# Designing a nanobody against a DUF503 protein

The target is a bacterial DUF503 domain-containing protein.

Target sequence: MFVHSLCLHLHLPSHSLKGKRGIVKSILARARQDFNVSAAEVDLQDVPDEAVLAFATVTGDRSPGRHLLERLEDRIAEERPDVTIVAAEFEER

Starting nanobody, numbered sequentially like the target: EVKLVESGGGLVQPGGSLRLSCAASGSILDYLIMGWYRQTPGKQRDLVADILRSGFTVYGDSVKGRFTISRDNTKNTVYLQMNSLKPEDTAVYYCYGLSVALRDYWGQGTQVTVSS

This is the structural model for those sequences.
């Protein structure tokens, strides 16, 4: 059993928590829908122009989970050019 | 049993084109990712292209602008159109699939040789 996670630290174009929540909700919802991952905002909830998002998978083989999370990061970067990925951390458990 | 079967490889001159096909058993909509990887002897498999179920595509840096991945859902087939081929594109090309069950599958590979 392999558990893979991706933690993204994002800089957002939003200047209010209301604007931020819309952006974060959209990213998380698309991730769940299109990648079949668990997804959440895990830090910086009260910061209007930054977010920390986490995504996770469970697999029977080692490589598929990392590959999927790499494509998720690629998709976020391409579909949201107004969002900056400040840091990305992949982990295998 | 899941099977991915490649076809369309062969010998081509530099600047030429080839189209690879990958026929999947079952529906290709049961895959979160379908794609193509290539390998030269003694080296790791390199990403050529991925296509996500949503239609989003990702390309390896060395093939951007020259190669196009596409799919036909009614034929359960993924294609790789390779244009402006170079000798460094010579490799075995593998079809790849990551299913909704989060298992990956590999085809047998098809040889592409770009040589004068």
């Amino acid at each position: 059993m392999f558990v893979h996670s991706l933690c993204l630290h994002l800089h957002l174009p939003s200047h209010s928590l209301k604007g931020k929540r819309g952006i974060v909700k959209s990213i998380l919802a698309r991730a769940r829908q299109d990648f079949n991952v668990s997804a959440a905002e895990v830090d910086l909830q009260d910061v209007p122009d930054e977010a920390v998002l986490a995504f996770a998978t469970v697999t029977g083989d080692r490589s598929p989970g990392r590959h999927l999370l790499e494509r998720l990061e690629d998709r976020i970067a391409e579909e949201r050019p107004d969002v900056t990925i400040v840091a990305a951390e992949f982990e295998e458990r | 049993e899941v099977k991915l079967v490649e076809s369309g490889g062969g010998l081509v001159q530099p600047g030429g084109s080839l189209r690879l096909s990958c026929a999947a058993s079952g529906s290709i909509l049961d895959y979160l990712i379908m794609g193509w990887y290539r390998q030269t002897p003694g080296k790791q498999r390199d990403l050529v292209a991925d296509i996500l179920r949503s239609g989003f595509t990702v390309y390896g840096d060395s093939v951007k602008g020259r190669f196009t991945i596409s799919r036909d859902n009614t034929k359960n087939t993924v294609y790789l159109q390779m244009n402006s081929l170079k000798p460094e594109d010579t490799a075995v090309y593998y079809c790849y699939g990551l299913s909704v069950a989060l298992r990956d599958y590999w085809g047998q590979g098809t040889q592409v040789t770009v040589s004068s």

Every structure and outcome here is computed from a model of the complex, and none is measured.

## The CDR2 side of the interface

What happens when the nanobody's Leu52, in CDR2, changes to Ile? Predicted binding is weaker, so the starting design remains the parent, the best so far and the base for the next trial. Both side chains rest against the target's Phe35 and Arg71, and the variant even adds a hydrogen bond from its Arg53 to the backbone of the target's Gln33. The contacts do not explain the drop, though Ile's branch near the backbone may fit less comfortably.

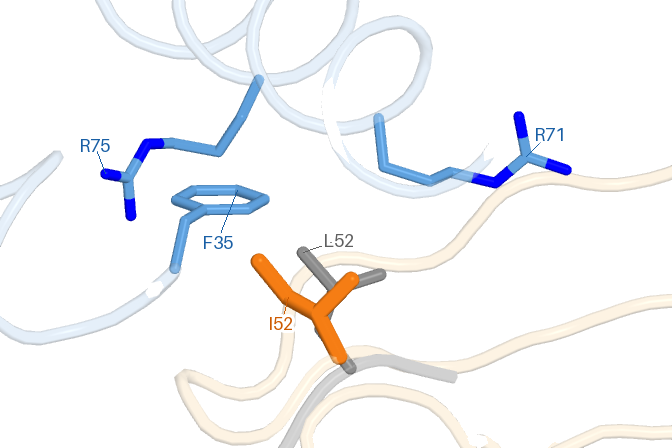
Leu52 to Ile beside the target's Phe35, Arg71 and Arg75, with the old side chain gray, the new one orange and target residues blue. Each close-up shows one of several predicted models, with close polar atoms joined by dashes; the description keeps to bonds found in a majority of the models.

How does Asp50 to Arg in CDR2 fare together with Tyr96 to Gln in CDR3? The pair ranks far worse. In the parent, both residues hydrogen-bond to the target's His67, and Asp50 forms a salt bridge with the target's Arg71. The variant cannot be placed reliably on the target, and this trial alone cannot divide the blame.

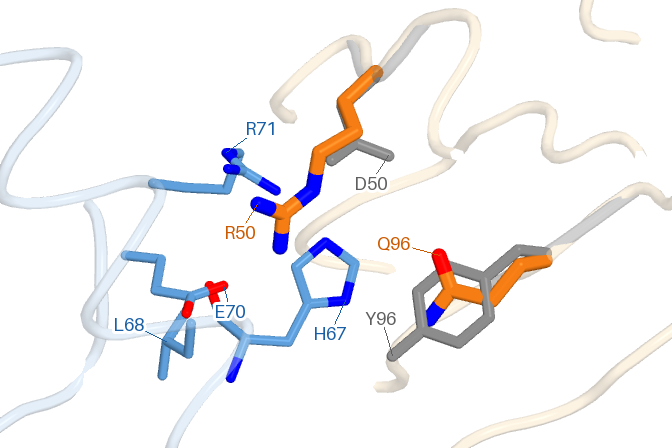
Asp50 to Arg and Tyr96 to Gln, overlaid on the parent's pose near the target's His67, Leu68, Glu70 and Arg71.

What about two CDR2 mutations, Ser54 to Arg and Phe56 to Trp? This variant is predicted to bind far more weakly, and its position is uncertain. Ser54 only grazes the target's Asp34 and Arg75, while Phe56 lies along the target's helix at Asp74, Arg75 and Glu78. Both replacements are larger, so either might crowd the surface.

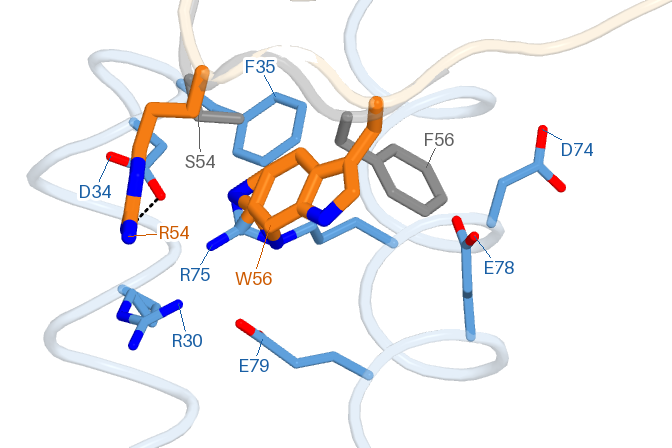
Ser54 to Arg and Phe56 to Trp near the target's Asp34, Phe35, Asp74, Arg75 and Glu78.

## Around the target's His67

Does Ile33 to Val, in CDR1, make a difference? It ranks far worse, with no dependable binding arrangement. Ile33 nestles against His67, Leu68 and Arg71 on the target's helix. Val is just as nonpolar but one carbon shorter, which suggests that this spot needs to be filled closely.

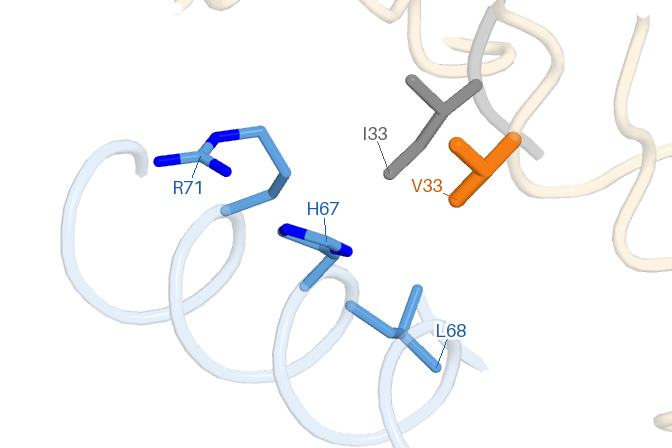
Ile33 to Val beside the target's His67, Leu68 and Arg71.

And Asp50 to Arg on its own? Predicted binding is far weaker, and again the complex is poorly defined. The mutation replaces the acidic partner of the target's Arg71 with a long, positive side chain that would be expected to repel it. This is enough to account for the earlier double mutant, leaving the effect of Gln96 unknown.

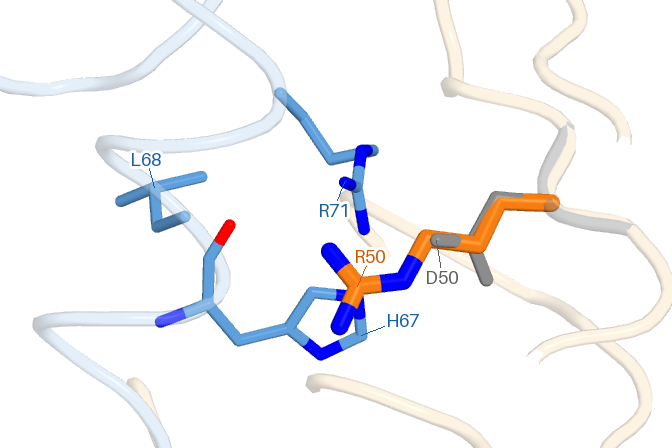
Asp50 to Arg, overlaid on the parent's pose near the target's His67, Leu68 and Arg71.

What comes of pairing Tyr96 to Val with Leu102 to Ile, both in CDR3? The variant ranks about the same, and the parent stays. Val96 gives up the hydrogen bond to the target's His67 and only brushes it. The nanobody's framework Tyr37 also loses His67, and its Leu32 leaves the target's Leu68.

In return, Ile102 keeps its contact with the target's Thr59 and adds Pro64 and Leu68, while the nanobody's Leu98 reaches His67. The new packing may offset the losses.

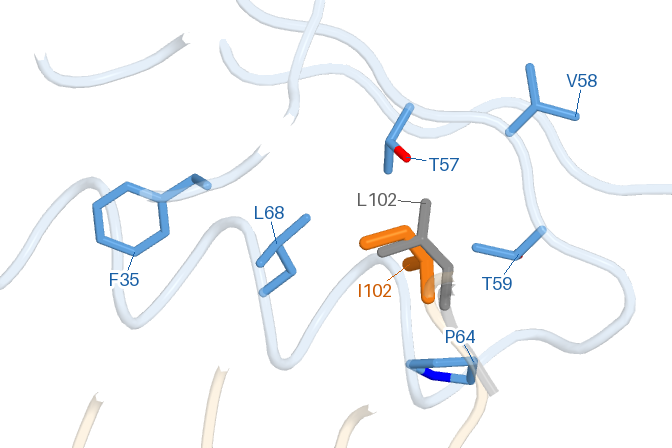
Leu102 to Ile near the target's Thr59, Pro64 and Leu68.

## Between CDR2 and CDR3

How does the design respond to Leu52 to Met with Leu98 to Trp? It is predicted to bind far more weakly and finds no convincing placement. Leu52 normally meets the target's Phe35 and Arg71, and Leu98, in CDR3, covers the target's Pro64 and Leu68. Both positions stay hydrophobic, so shape is a plausible problem, whether from the flexible Met or the bulky Trp.

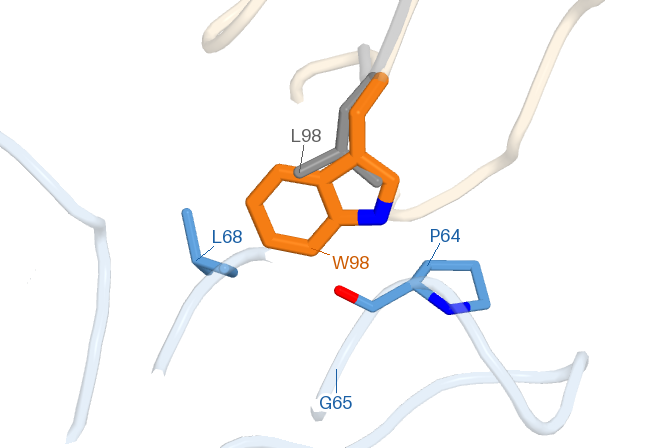
Leu98 to Trp, overlaid on the parent's pose near the target's Pro64, Gly65 and Leu68.

What if Leu52 to Ser is combined with Asp104 to Pro in CDR3? The result ranks far worse, with its docking unresolved. Ser is probably too small to replace Leu against the target's Phe35. Asp104 hydrogen-bonds to the target's Ser63 and touches Pro64, though it also sits near the like-charged Asp61. Pro would remove that repulsion, but it cannot make the same side-chain bond and it constrains the backbone. Either mutation could be responsible.

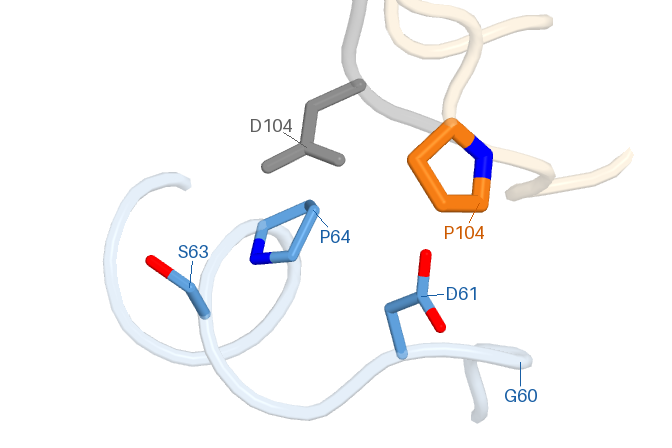
Asp104 to Pro near the target's Asp61, Ser63 and Pro64.

Where does Leu98 to Asn leave the design? Predicted binding is weaker. Asn98 stays against the target's Pro64 and hydrogen-bonds to its backbone, but loses contact with the target's Leu68. The nanobody's Asp104 also no longer sits close to the target's Asp61. Those polar gains apparently do not repay the lost hydrophobic contact.

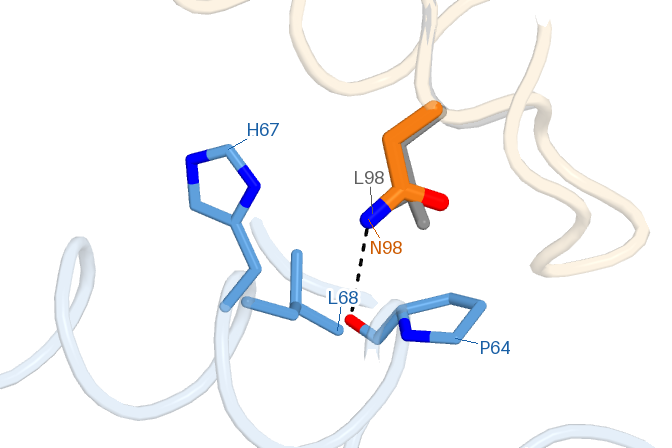
Leu98 to Asn beside the target's Pro64, His67 and Leu68.

What does Asp50 to Asn do? It ranks far worse, and no trustworthy complex emerges. Asn is nearly the size of Asp and can still form hydrogen bonds, but it cannot make a salt bridge with the target's Arg71. Together with the Arg variant, this points to the negative charge as the key property at position 50.

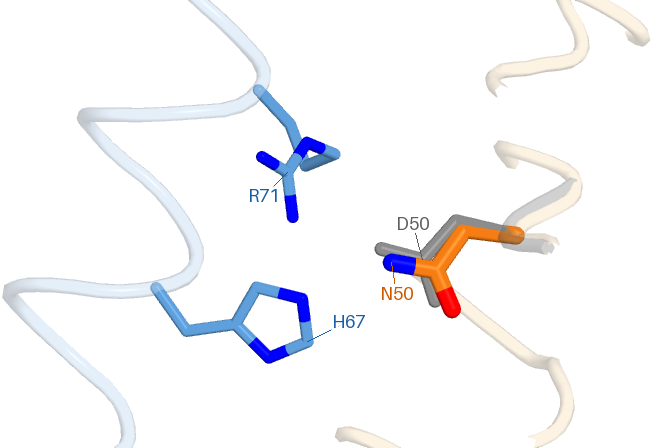
Asp50 to Asn, overlaid on the parent's pose near the target's His67 and Arg71.

How do Leu98 to Phe and Asp104 to Asn work together? Predicted binding is far weaker, with the nanobody's location in doubt. Both original residues touch the target's Pro64. Asn would relieve the charge clash with the target's Asp61, while Phe brings a rigid ring to the space beside the target's Leu68. Both aromatic replacements at 98 rank poorly, but neither is tested alone.

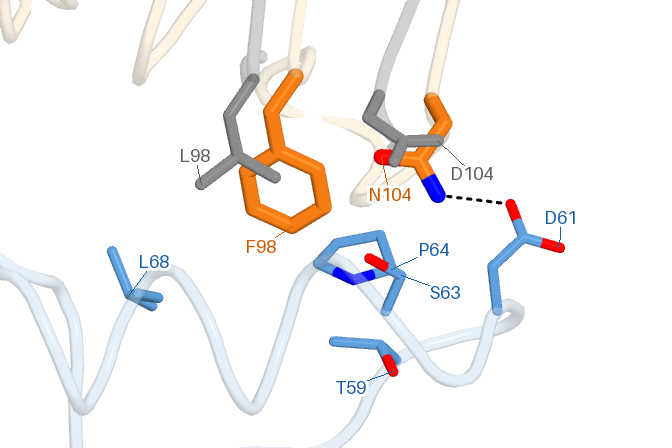
Leu98 to Phe and Asp104 to Asn near the target's Asp61, Ser63, Pro64 and Leu68.

## CDR1 and CDR2 along the helices

What is the effect of Ile33 to Ser plus Phe56 to Tyr? The combination ranks far worse and has no settled placement. Ser removes much of the nonpolar surface facing the target's His67, Leu68 and Arg71, and Tyr adds a hydroxyl to the ring beside its Asp74, Arg75 and Glu78. Since even Val does poorly at 33, Ser could explain the result without Tyr being harmful.

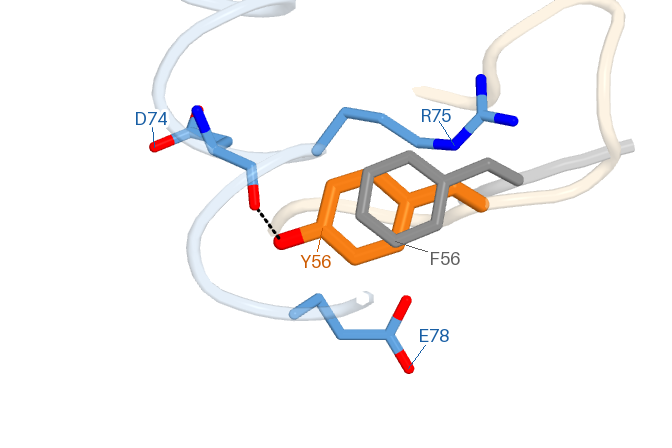
Phe56 to Tyr beside the target's Asp74, Arg75 and Glu78.

And Ile33 to Lys with Ser54 to Arg? This variant is predicted to bind far more weakly, and its contacts cannot be read with confidence. Lys would put a positive charge into the close packing by the target's Arg71, and Arg54 would add another near the target's Arg75. Repulsion is plausible at either site, though neither mutation is isolated.

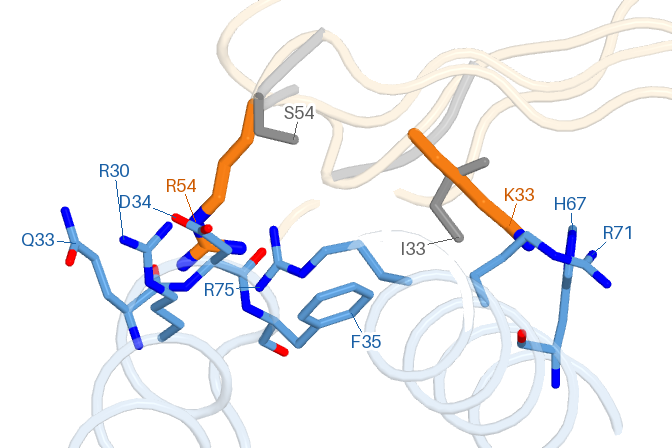
Ile33 to Lys and Ser54 to Arg, overlaid on the parent's pose near the target's Asp34, Phe35, His67, Arg71 and Arg75.

What follows from Phe56 to Ala alone? It ranks worse, and the modelled arrangement is unreliable. Ala lacks the ring that spans the target's Asp74, Arg75 and Glu78. Charged side chains have nonpolar stems, and covering them is probably how Phe contributes.

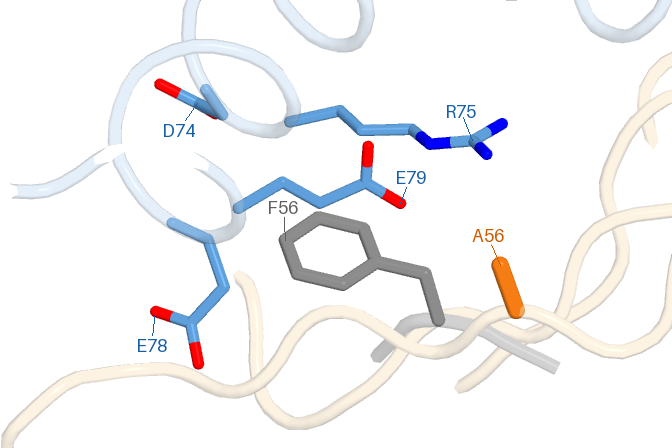
Phe56 to Ala near the target's Asp74, Arg75, Glu78 and Glu79.

How about Leu32 to Gly in CDR1? Predicted binding is far weaker, with no clear fit to the target. Leu32 leans on the target's Leu68. Gly removes the side chain entirely and may also loosen the loop next to the sensitive Ile33.

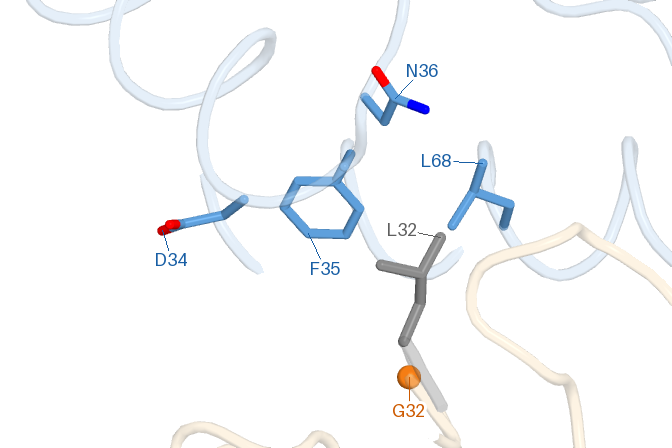
Leu32 to Gly near the target's Asp34, Phe35, Asn36 and Leu68.

## The CDR3 loop

What happens with Val100 to Asp? The variant is predicted to bind more tightly and becomes the new parent. Val100 makes only glancing contact with Asn36, in a target loop, whereas Asp100 hydrogen-bonds to it through its own backbone. The nanobody's Leu32 gains contact with the target's Phe35, and its Leu102 eases away from the target's Thr59.

Because the new bond uses the backbone, the benefit may come from a shift in how the loop sits. Asp should also suit a solvent-exposed position better than Val.

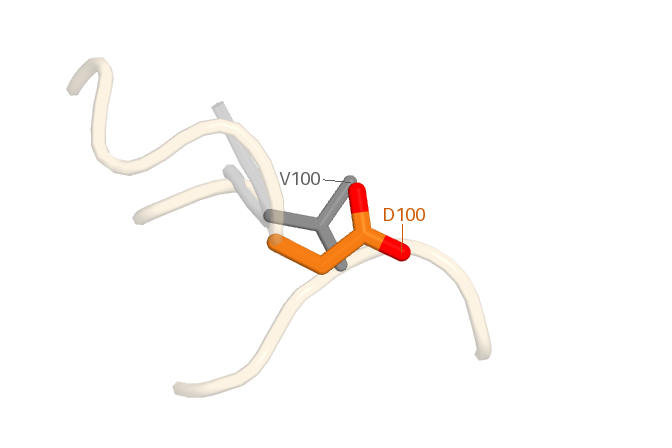
Val100 to Asp, with no target residue near enough to be shown.

With Asp100 in place, how does Leu102 to Phe fare? It ranks worse than the new parent. Leu102 skims the target around Asn36, Thr59 and Leu68, and Phe presses more firmly on those residues. However, the nanobody loses both Asp100's bond to Asn36 and Leu32's contact with Phe35. The ring seems to gain its packing at its neighbours' expense.

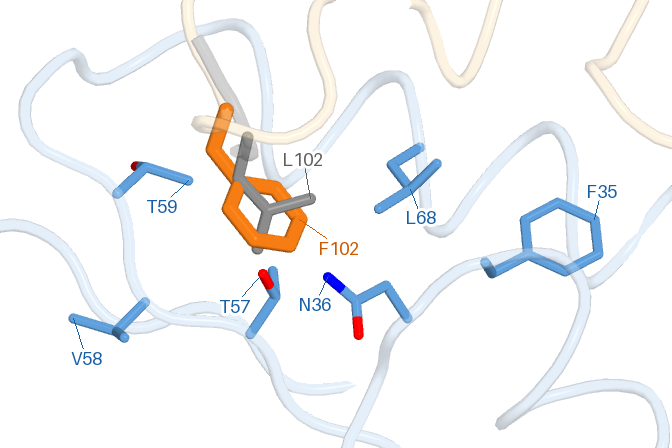
Leu102 to Phe near the target's Phe35, Asn36, Thr59 and Leu68.

What about Asp100 to Ala together with Asp104 to Trp? Predicted binding is far weaker, and the placement is uncertain. Ala could in principle keep the backbone bond to the target's Asn36, but may not hold the loop the same way. Trp puts a large ring where Asp bonds to the target's Ser63. The two effects cannot be separated.

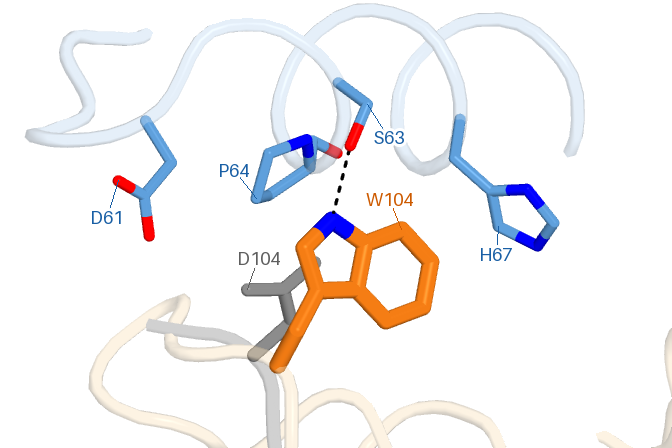
Asp104 to Trp near the target's Asp61, Ser63, Pro64 and His67.

How does Tyr96 to Leu combine with Asp104 to Glu? The pair ranks better and is carried forward. Leu96 still lies against the target's His67 but cannot hydrogen-bond to it. Glu104 now does, while keeping the bond to the target's Ser63 and contact with Pro64, and it no longer sits close to the target's Asp61. The nanobody's Leu98 also reaches His67, and its Leu102 returns to the target's Thr59.

Glu's extra carbon may let it take over Tyr's polar role, but neither mutation can be credited alone.

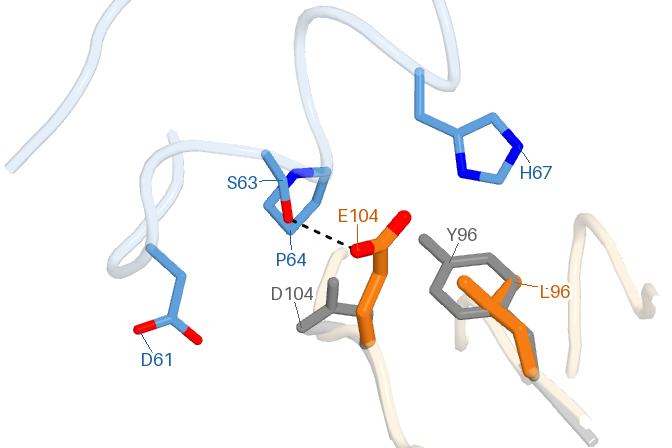
Tyr96 to Leu and Asp104 to Glu near the target's Asp61, Ser63, Pro64 and His67.

## What the target wants from a binder

The best design carries Tyr96 to Leu, Val100 to Asp and Asp104 to Glu. It ranks far better than the start, and its predicted interface, which also shows a salt bridge from the nanobody's Arg103 to the target's Asp61, is moderately confident.

Final sequence: EVKLVESGGGLVQPGGSLRLSCAASGSILDYLIMGWYRQTPGKQRDLVADILRSGFTVYGDSVKGRFTISRDNTKNTVYLQMNSLKPEDTAVYYCLGLSDALREYWGQGTQVTVSS

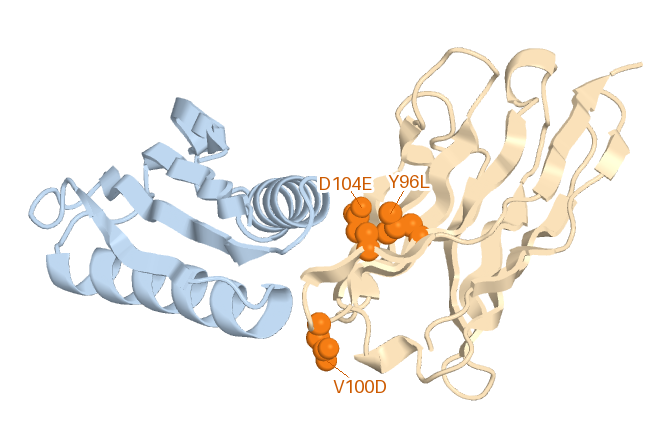
The final complex, with the target pale blue, the nanobody pale orange and the side chains that differ from the start as orange spheres.

The predictions favor a binder that closely covers the target's helix from Ser63 to Glu78. The nanobody's position 50 needs a negative charge facing the target's Arg71, and position 33 needs the full reach of Ile. Leu at 32, 52 and 98 and Phe at 56 supply the surrounding hydrophobic contact. The target's His67 takes hydrogen bonds from the nanobody's Tyr37, Asp50 and Glu104, with Leu96 alongside.

CDR3 offers the most room for change, with Asp favored at 100, and Leu at 96 paired with Glu at 104. The predictions argue against neutralizing or reversing the charge at 50, shrinking 32, 33 or 56, using Ile at 52 or Asn at 98, and placing Phe at 102. Large rings at 98 and 104 also look risky, though that evidence comes only from double mutants.